Side-chain replacements in a nanobody against a Periconia EthD domain-containing protein

Target, an EthD domain-containing protein from Periconia: MSSSPTTPGLIITLLVKRKPNLTFNETYLHETHIPLVEKHWGPHGLINRTAARVLDETSEYAYSITMTWDSEEAWMKAAQDEEGMRSVREDVGGVTDGEVILIIGKVL

Starting nanobody, numbered sequentially along the chain: QVQLQESGGGLVQAGGSLRLSCAASGSTRNLLLMGWYRQAPGKQREFVAISSPTSPLYAGSVKGRFTISRDNAKNTVYLQMNSLEPEDTAVYYCNVLELFGLYWGQGTQVTVSA

Co-folded model of the target and the binder:
Amino acid sequence: MSSSPTTPGLIITLLVKRKPNLTFNETYLHETHIPLVEKHWGPHGLINRTAARVLDETSEYAYSITMTWDSEEAWMKAAQDEEGMRSVREDVGGVTDGEVILIIGKVL
Amino acid sequence: QVQLQESGGGLVQAGGSLRLSCAASGSTRNLLLMGWYRQAPGKQREFVAISSPTSPLYAGSVKGRFTISRDNAKNTVYLQMNSLEPEDTAVYYCNVLELFGLYWGQGTQVTVSA
């Protein structure tokens, strides 16, 4: 979590569910998807994102992706950019074929 | 896939009120933002209001007159429009951001007569 002047106000967590033959392309994530996300959402207050492989193999989730934003308002305004939202959403298929669960929380 | 059904539009005199509703069905597990845009003839579609599960955001032109609310259990968003003016005349579109999709309703006409 950043301690810089940009203090996050919102955390979005994506969880990828385990399934037989789950595809998760880590190279595509880092080389293609992350740059796309930064292009569209970096100007709108996305601060940071971190992807992790869930270590507990018995968990119903295989991967987590955490995104921190300046504020809920910043994220809500970024969502009004239809091109950005569509572009990032359509590119998720290059990363994974798994079901994704989203959790949105205000920073305490 | 998310399907949206808008209702509540109509004709009203200036100063009057209307309440718009939009019910989402289908893949409604992850409805992140629900809201309203409007488009008057010959104009670009403009933002009116959106709501996260907890917090609203309004366009400046409607703040104080319009109130957005959500019934998360029914996957329904409402727009209470008070103190309506002829300039509010437009087709009002429901908009929903679901985890993997942006969805639009067919629109409901609101006409405010002088």

All structures and outcomes here are computed predictions rather than measurements, and real binding may differ.

1. The first mutant changed nanobody Ser55 to Lys, Gly101 to Trp and Leu102 to Tyr. It ranked better than the start, and all three replacements were kept. In CDR2, Lys55 traded serine's hydrogen bond to target Glu72 for packing against Glu72 and Met76. In CDR3, Trp101 lay against target Arg89, which glycine had only grazed, while Tyr102 kept leucine's contacts with target Glu82 and Met85 and added a hydrogen bond to the Ala79 backbone. Nanobody Thr54 gained a hydrogen bond to target Glu72. Together, these gains probably outweighed a lost salt bridge between nanobody Arg45 and target Glu82.

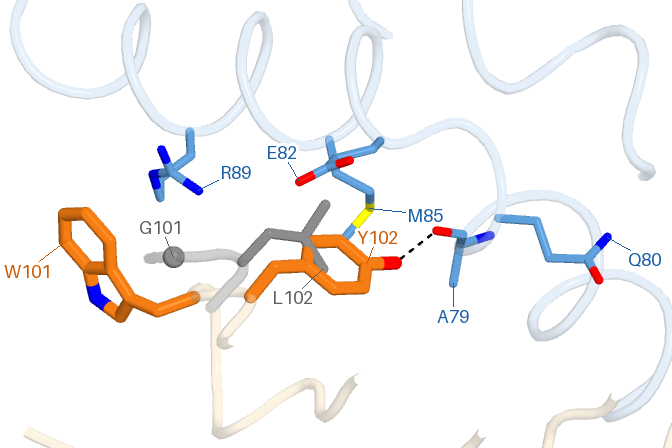
Leu102 to Tyr and Gly101 to Trp, with old side chains in gray, new ones in orange, and target Ala79, Glu82, Met85 and Arg89 in blue. The close-ups each come from a single predicted structure, whose polar contacts are dashed; only those that persist from model to model count as bonds in the text.

2. Changing CDR2 Ser51 to Pro made the modelled interaction far weaker, and it was not kept. Serine had only brushed target Met76, yet with proline the nanobody could not be placed reliably on the target. Proline restricts the backbone and lacks an amide hydrogen, so it may have distorted CDR2.

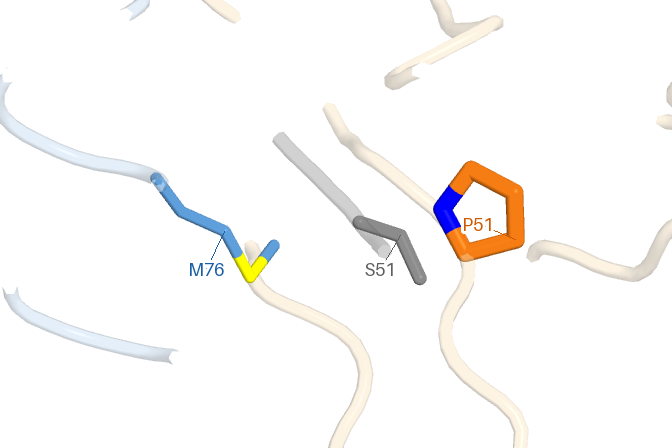
Ser51 to Pro, with target Met76.

3. With CDR2 Pro53 changed to Phe, the mutant outperformed the best design so far in silico and took its place. Neither residue touched the target consistently, and nanobody Trp104 lost its hydrogen bond and packing with target Glu82. The contacts do not explain this gain.

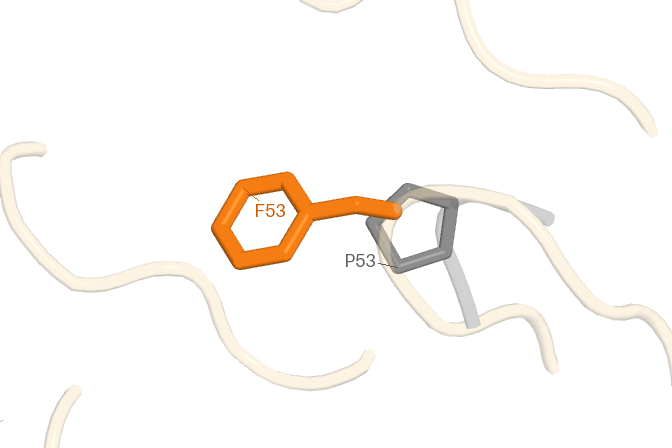
Pro53 to Phe, with no target residue near enough to show.

4. Nanobody Leu57 to Arg, Phe100 to Asn and Tyr102 to Phe together ranked far worse and were dropped. Arg57 retained leucine's packing and hydrogen-bonded to target Gln80, but brought a positive charge close to target Lys77. Asn100 still held target Arg89 but lost the ring's hydrophobic contacts with target Leu14, Val100 and Leu102. Phe102, lacking a hydroxyl, gave up the hydrogen bond to the target's Ala79 backbone. Any of these could have contributed.

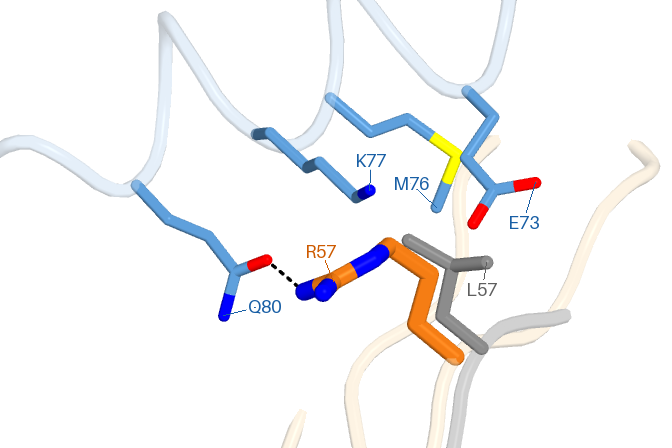
Leu57 to Arg, with target Glu73, Met76, Lys77 and Gln80.

5. The next mutant combined nanobody Leu33 to Ile, Ser52 to Leu and Trp101 to Glu. It underperformed in silico and was set aside. In CDR1, Leu33 had rested against target Trp75 and Met76, whereas isoleucine, which branches nearer the backbone, only skimmed Ala79. Leu52 touched target Glu72 and Met76 but could not supply serine's hydrogen bond, and Glu101 stayed against target Arg89. Lost CDR1 packing is one plausible cause, though it was not isolated.

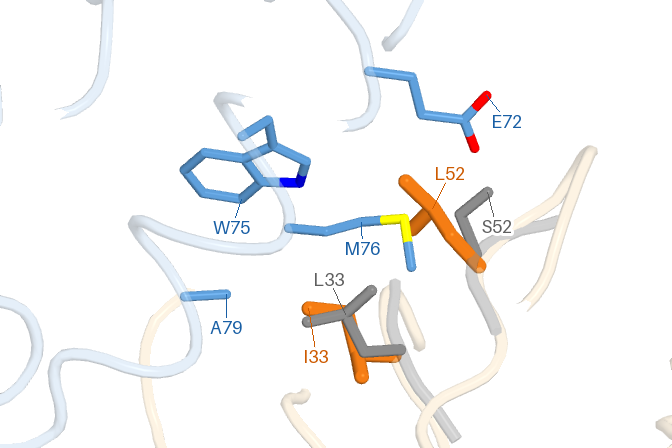
Ser52 to Leu and Leu33 to Ile, with target Glu72, Trp75, Met76 and Ala79.

6. Nanobody Ser51 to Ile and Leu99 to Met made the modelled interaction stronger, and both were carried forward. Ile51, like serine, scarcely reached target Met76, and Met99 took over leucine's contact with target Leu102. These unchanged contacts explain neither the gain nor which replacement produced it. The tolerance of isoleucine does suggest that proline's problem at position 51 was backbone geometry rather than size.

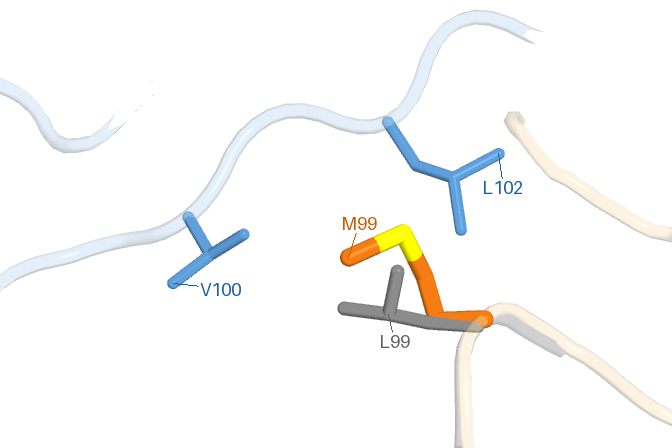
Leu99 to Met, with target Val100 and Leu102.

7. On its own, CDR2 Ser52 to Arg ranked far worse, so serine stayed. Serine had hydrogen-bonded to target Glu72 and sat against Glu72 and Met76. Arginine formed a salt bridge with Glu72 and extended to target Trp75 and Ile104. Extra contacts need not mean a better fit, and making room for this long side chain may have disturbed the surrounding interface.

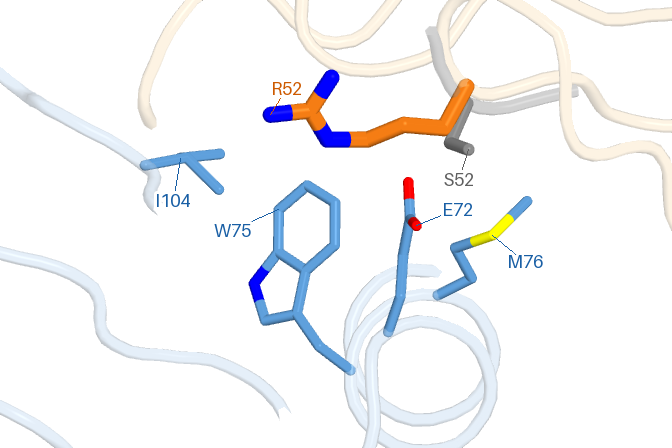
Ser52 to Arg, with target Glu72, Trp75, Met76 and Ile104.

8. CDR3 Tyr102 to His ranked better and joined the best design so far. Both rings hydrogen-bonded to the backbone of target Ala79 and lay against Glu82 and Met85. The smaller histidine may have made that bond more comfortably, but the contacts alone do not distinguish the two.

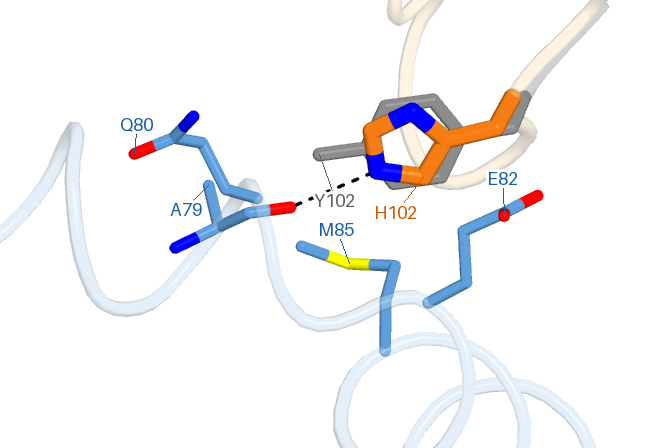
Tyr102 to His, with target Ala79, Gln80, Glu82 and Met85.

9. Changing CDR1 Leu31 to Ile left the ranking about the same, and leucine was retained. Neither side chain made lasting contact with the target, which probably explains why the difference in branching mattered little.

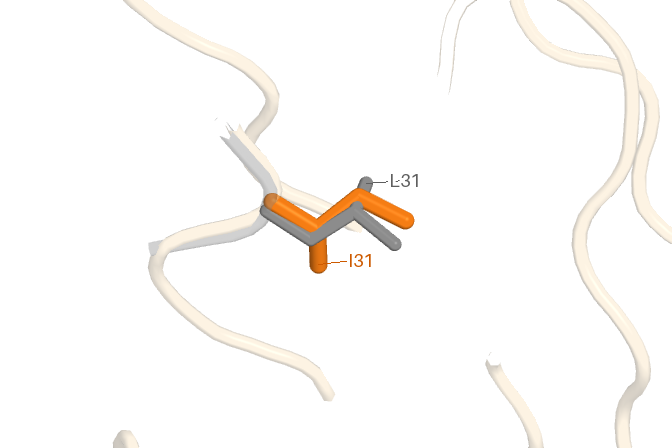
Leu31 to Ile, with no target residue close enough to appear.

10. A mutant carrying nanobody Leu33 to Asn, Phe53 to Tyr and Phe100 to Leu greatly underperformed in silico and was discarded. Polar Asn33 only grazed target Trp75 and Met76, where leucine had packed, and nanobody Tyr37 lost its hydrogen bond to target Gln80. Tyr53 made fuller contact with target Ile104. Leu100 reached target Trp41 and Trp75 but lost Leu14 and the backbone hydrogen bond to Arg89. Positions 33 and 100 seem the likelier causes, although their effects cannot be separated.

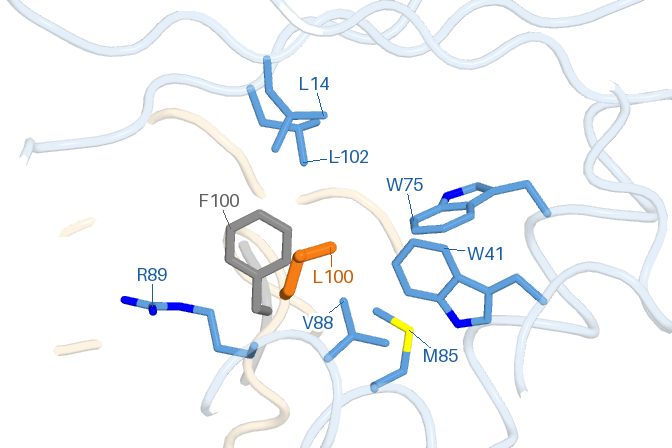
Phe100 to Leu, with target Leu14, Trp41, Trp75, Met85, Arg89 and Leu102.

11. When CDR3 Leu97 was changed to Pro, the modelled interaction got much weaker, and the replacement was rejected. Leucine had pressed against target Met85, which proline hardly reached. The losses spread further, as nanobody Leu32, Tyr37 and Ile50 gave up interactions with target Leu102, Gln80 and Met76, respectively. Proline probably altered the base of CDR3 as well as removing a hydrophobic contact.

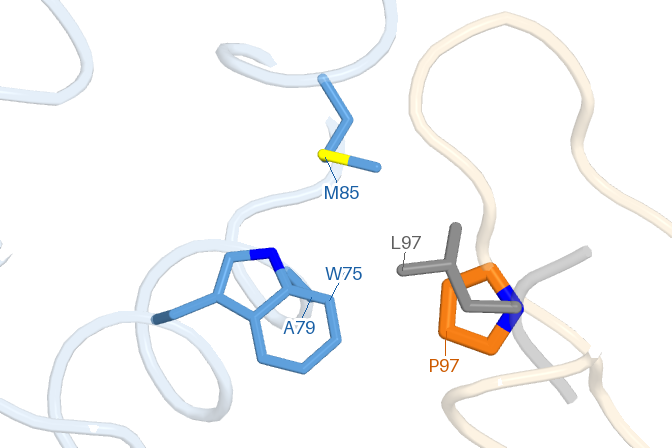
Leu97 to Pro, with target Trp75, Ala79 and Met85.

12. Nanobody Leu33 to Ala, Ile50 to Met and Leu97 to Pro ranked far worse as a set, and none was kept. Ala33 held target Trp75 but lost Met76, Met50 held target Met76 but lost Gln80, and Pro97 met target Ala79 instead of Met85. A restored salt bridge from nanobody Arg45 to target Glu82 did not compensate. Given its effect alone, proline may have been enough to cause the decline.

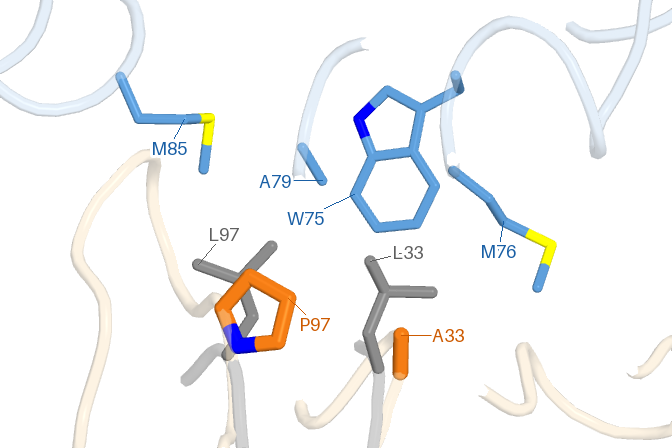
Leu97 to Pro and Leu33 to Ala, with target Trp75, Met76, Ala79 and Met85.

13. Combining nanobody Ser52 to Trp, Trp101 to Glu and His102 to Asn weakened the modelled interaction sharply, and the mutant was dropped. Trp52 still hydrogen-bonded to target Glu72 and spread onto Leu10, Trp75 and Ile104, but nanobody Leu32 and Leu33 came off target Trp75, suggesting that the large ring displaced them. Glu101 remained against target Arg89. Asn102 lost the hydrogen bond to target Ala79 and most of the contact with Glu82 and Met85, another possible cost.

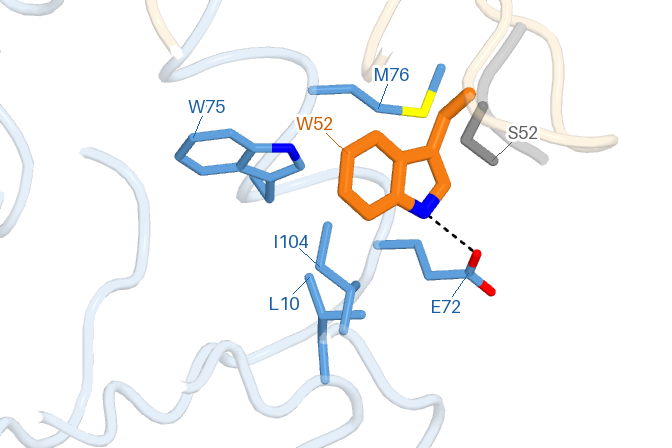
Ser52 to Trp, with target Leu10, Glu72, Trp75, Met76 and Ile104.

14. Nanobody Leu31 to Ile with Pro56 to Thr performed about as well in silico as the best design so far, which stayed unchanged. Position 31 still lacked a consistent contact, and Thr56 only brushed target Met76, where proline had no stable partner. New hydrogen bonds from nanobody Thr54 and the Phe53 backbone to target Glu72 brought no evident benefit.

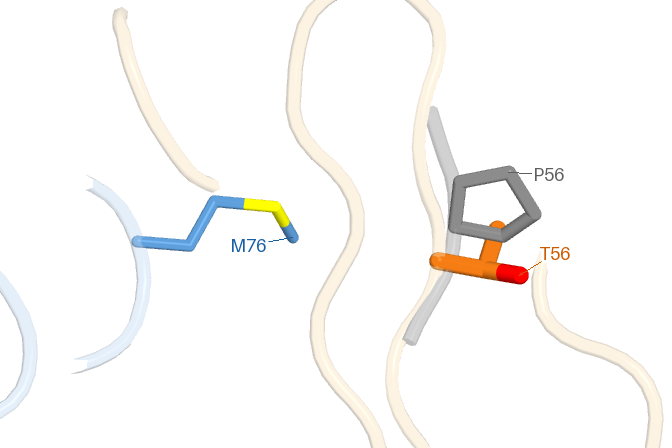
Pro56 to Thr, with target Met76.

15. CDR2 Ile50 to Thr left the modelled interaction essentially unchanged and was not adopted. Isoleucine had rested against target Met76 and Gln80, and the smaller, more polar threonine hardly reached either. That packing apparently contributed little.

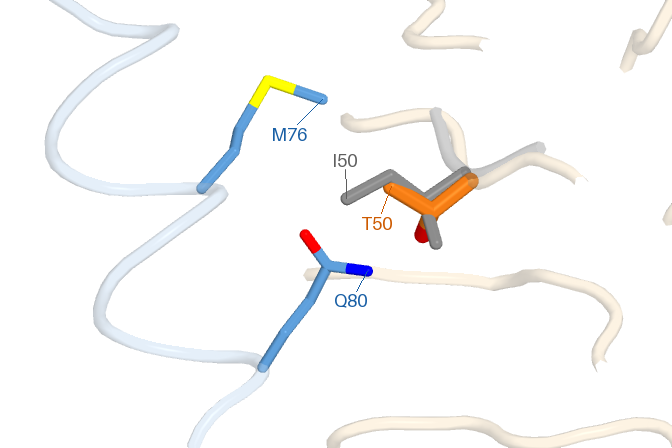
Ile50 to Thr, with target Met76 and Gln80.

16. Pairing nanobody Leu31 to Ile with Ser52 to Gly gave roughly the same ranking, so neither was carried forward. Ile31 again had no lasting contact. Gly52 lost serine's hydrogen bond to target Glu72 and most of its contact with Met76, while nanobody Thr54 and the Phe53 backbone bonded to Glu72 instead. Those neighbours may have compensated, suggesting that small size mattered more at position 52 than the hydroxyl.

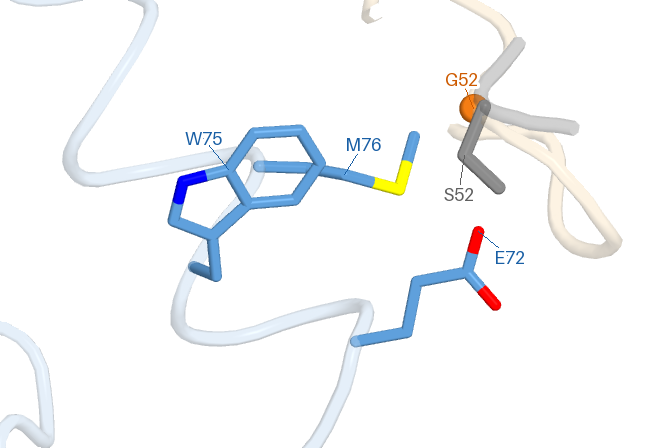
Ser52 to Gly, with target Glu72, Trp75 and Met76.

17. After CDR2 Phe53 was changed to Trp, the mutant ranked about level with the best design so far, and phenylalanine stayed. Phenylalanine had only skimmed target Glu72 and Ile104, whereas tryptophan lay against Trp75 and Ile104. There seemed to be room for a larger ring, but little reward for it.

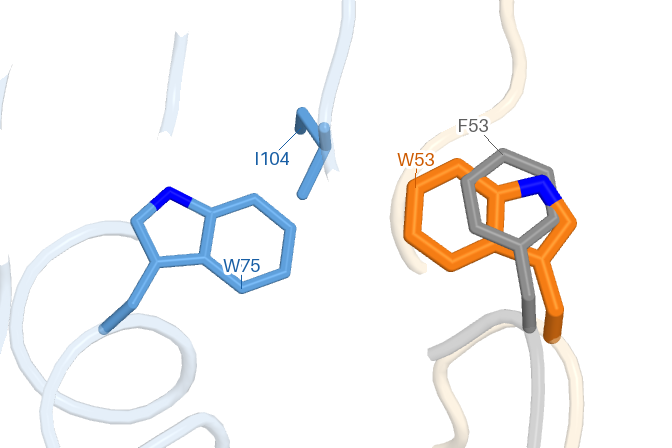
Phe53 to Trp, with target Trp75 and Ile104.

18. Nanobody Leu33 to Phe with Phe53 to Asn underperformed by a wide margin in silico and was not kept. Phe33 preserved the contacts with target Trp75 and Met76 and added Ala79, but nanobody Leu32, Tyr37 and Leu97 lost interactions with target Trp75, Gln80 and Met85, respectively. The ring may have wedged the surfaces apart. Asn53 lost even phenylalanine's light contacts and may also have contributed.

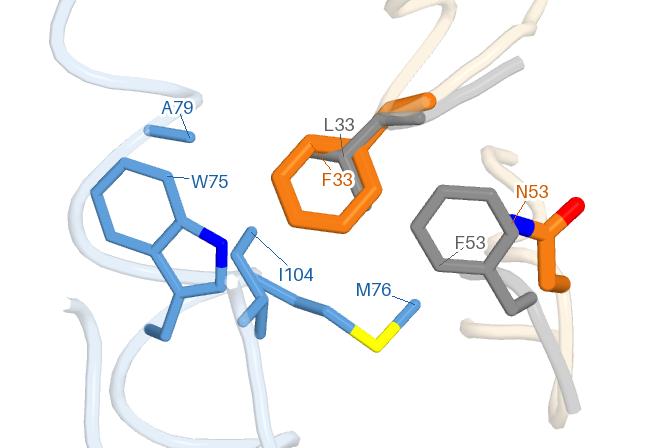
Leu33 to Phe and Phe53 to Asn, with target Trp75, Met76, Ala79 and Ile104.

The best design overall was mutant 8, which ranked far better than the start and had a confidently predicted interface. It carried Ser51 to Ile, Pro53 to Phe, Ser55 to Lys, Leu99 to Met, Gly101 to Trp and Leu102 to His.

Final nanobody: QVQLQESGGGLVQAGGSLRLSCAASGSTRNLLLMGWYRQAPGKQREFVAIISFTKPLYAGSVKGRFTISRDNAKNTVYLQMNSLEPEDTAVYYCNVLEMFWHYWGQGTQVTVSA

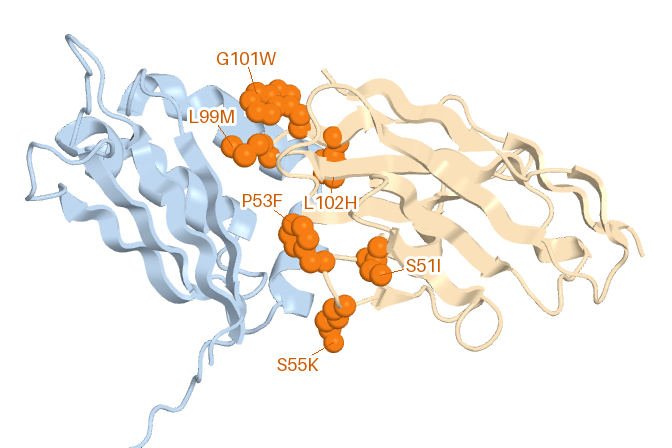
The final complex, with the target in pale blue, the nanobody in pale orange and side chains that differ from the start as orange spheres.

The predictions favor a binder that covers target Trp75, Met76, Met85 and Leu102 with well-fitted hydrophobic side chains, supplied here by nanobody Leu32, Leu33, Leu57, Leu97, Met99 and Phe100. Every mutant that replaced Leu33 or Phe100 ranked lower, though each also carried other replacements. Framework Tyr37 and Phe47 on target Gln80, and Trp104 on target Glu82, extend this surface.

At nanobody position 102, the predictions favor a ring that can hydrogen-bond to the target's Ala79 backbone, with histidine ahead of tyrosine. Position 52 suits a small residue, serine or glycine, and position 53 suits phenylalanine or tryptophan. Trp101 against target Arg89, Lys55 beside target Glu72 and Glu73, and Ile51 and Met99 were favored only as parts of combinations. Positions 31, 50 and 56 tolerated the replacements that left their neighbours' key roles intact, namely isoleucine at 31 and threonine at 50 and 56.

The predictions argue against proline at nanobody positions 51 and 97, and against bulk at 52 even when it adds a salt bridge. On less direct evidence, they also discourage changing the size or polarity of Leu33, removing the ring of Phe100, and placing a positive charge at position 57 beside target Lys77.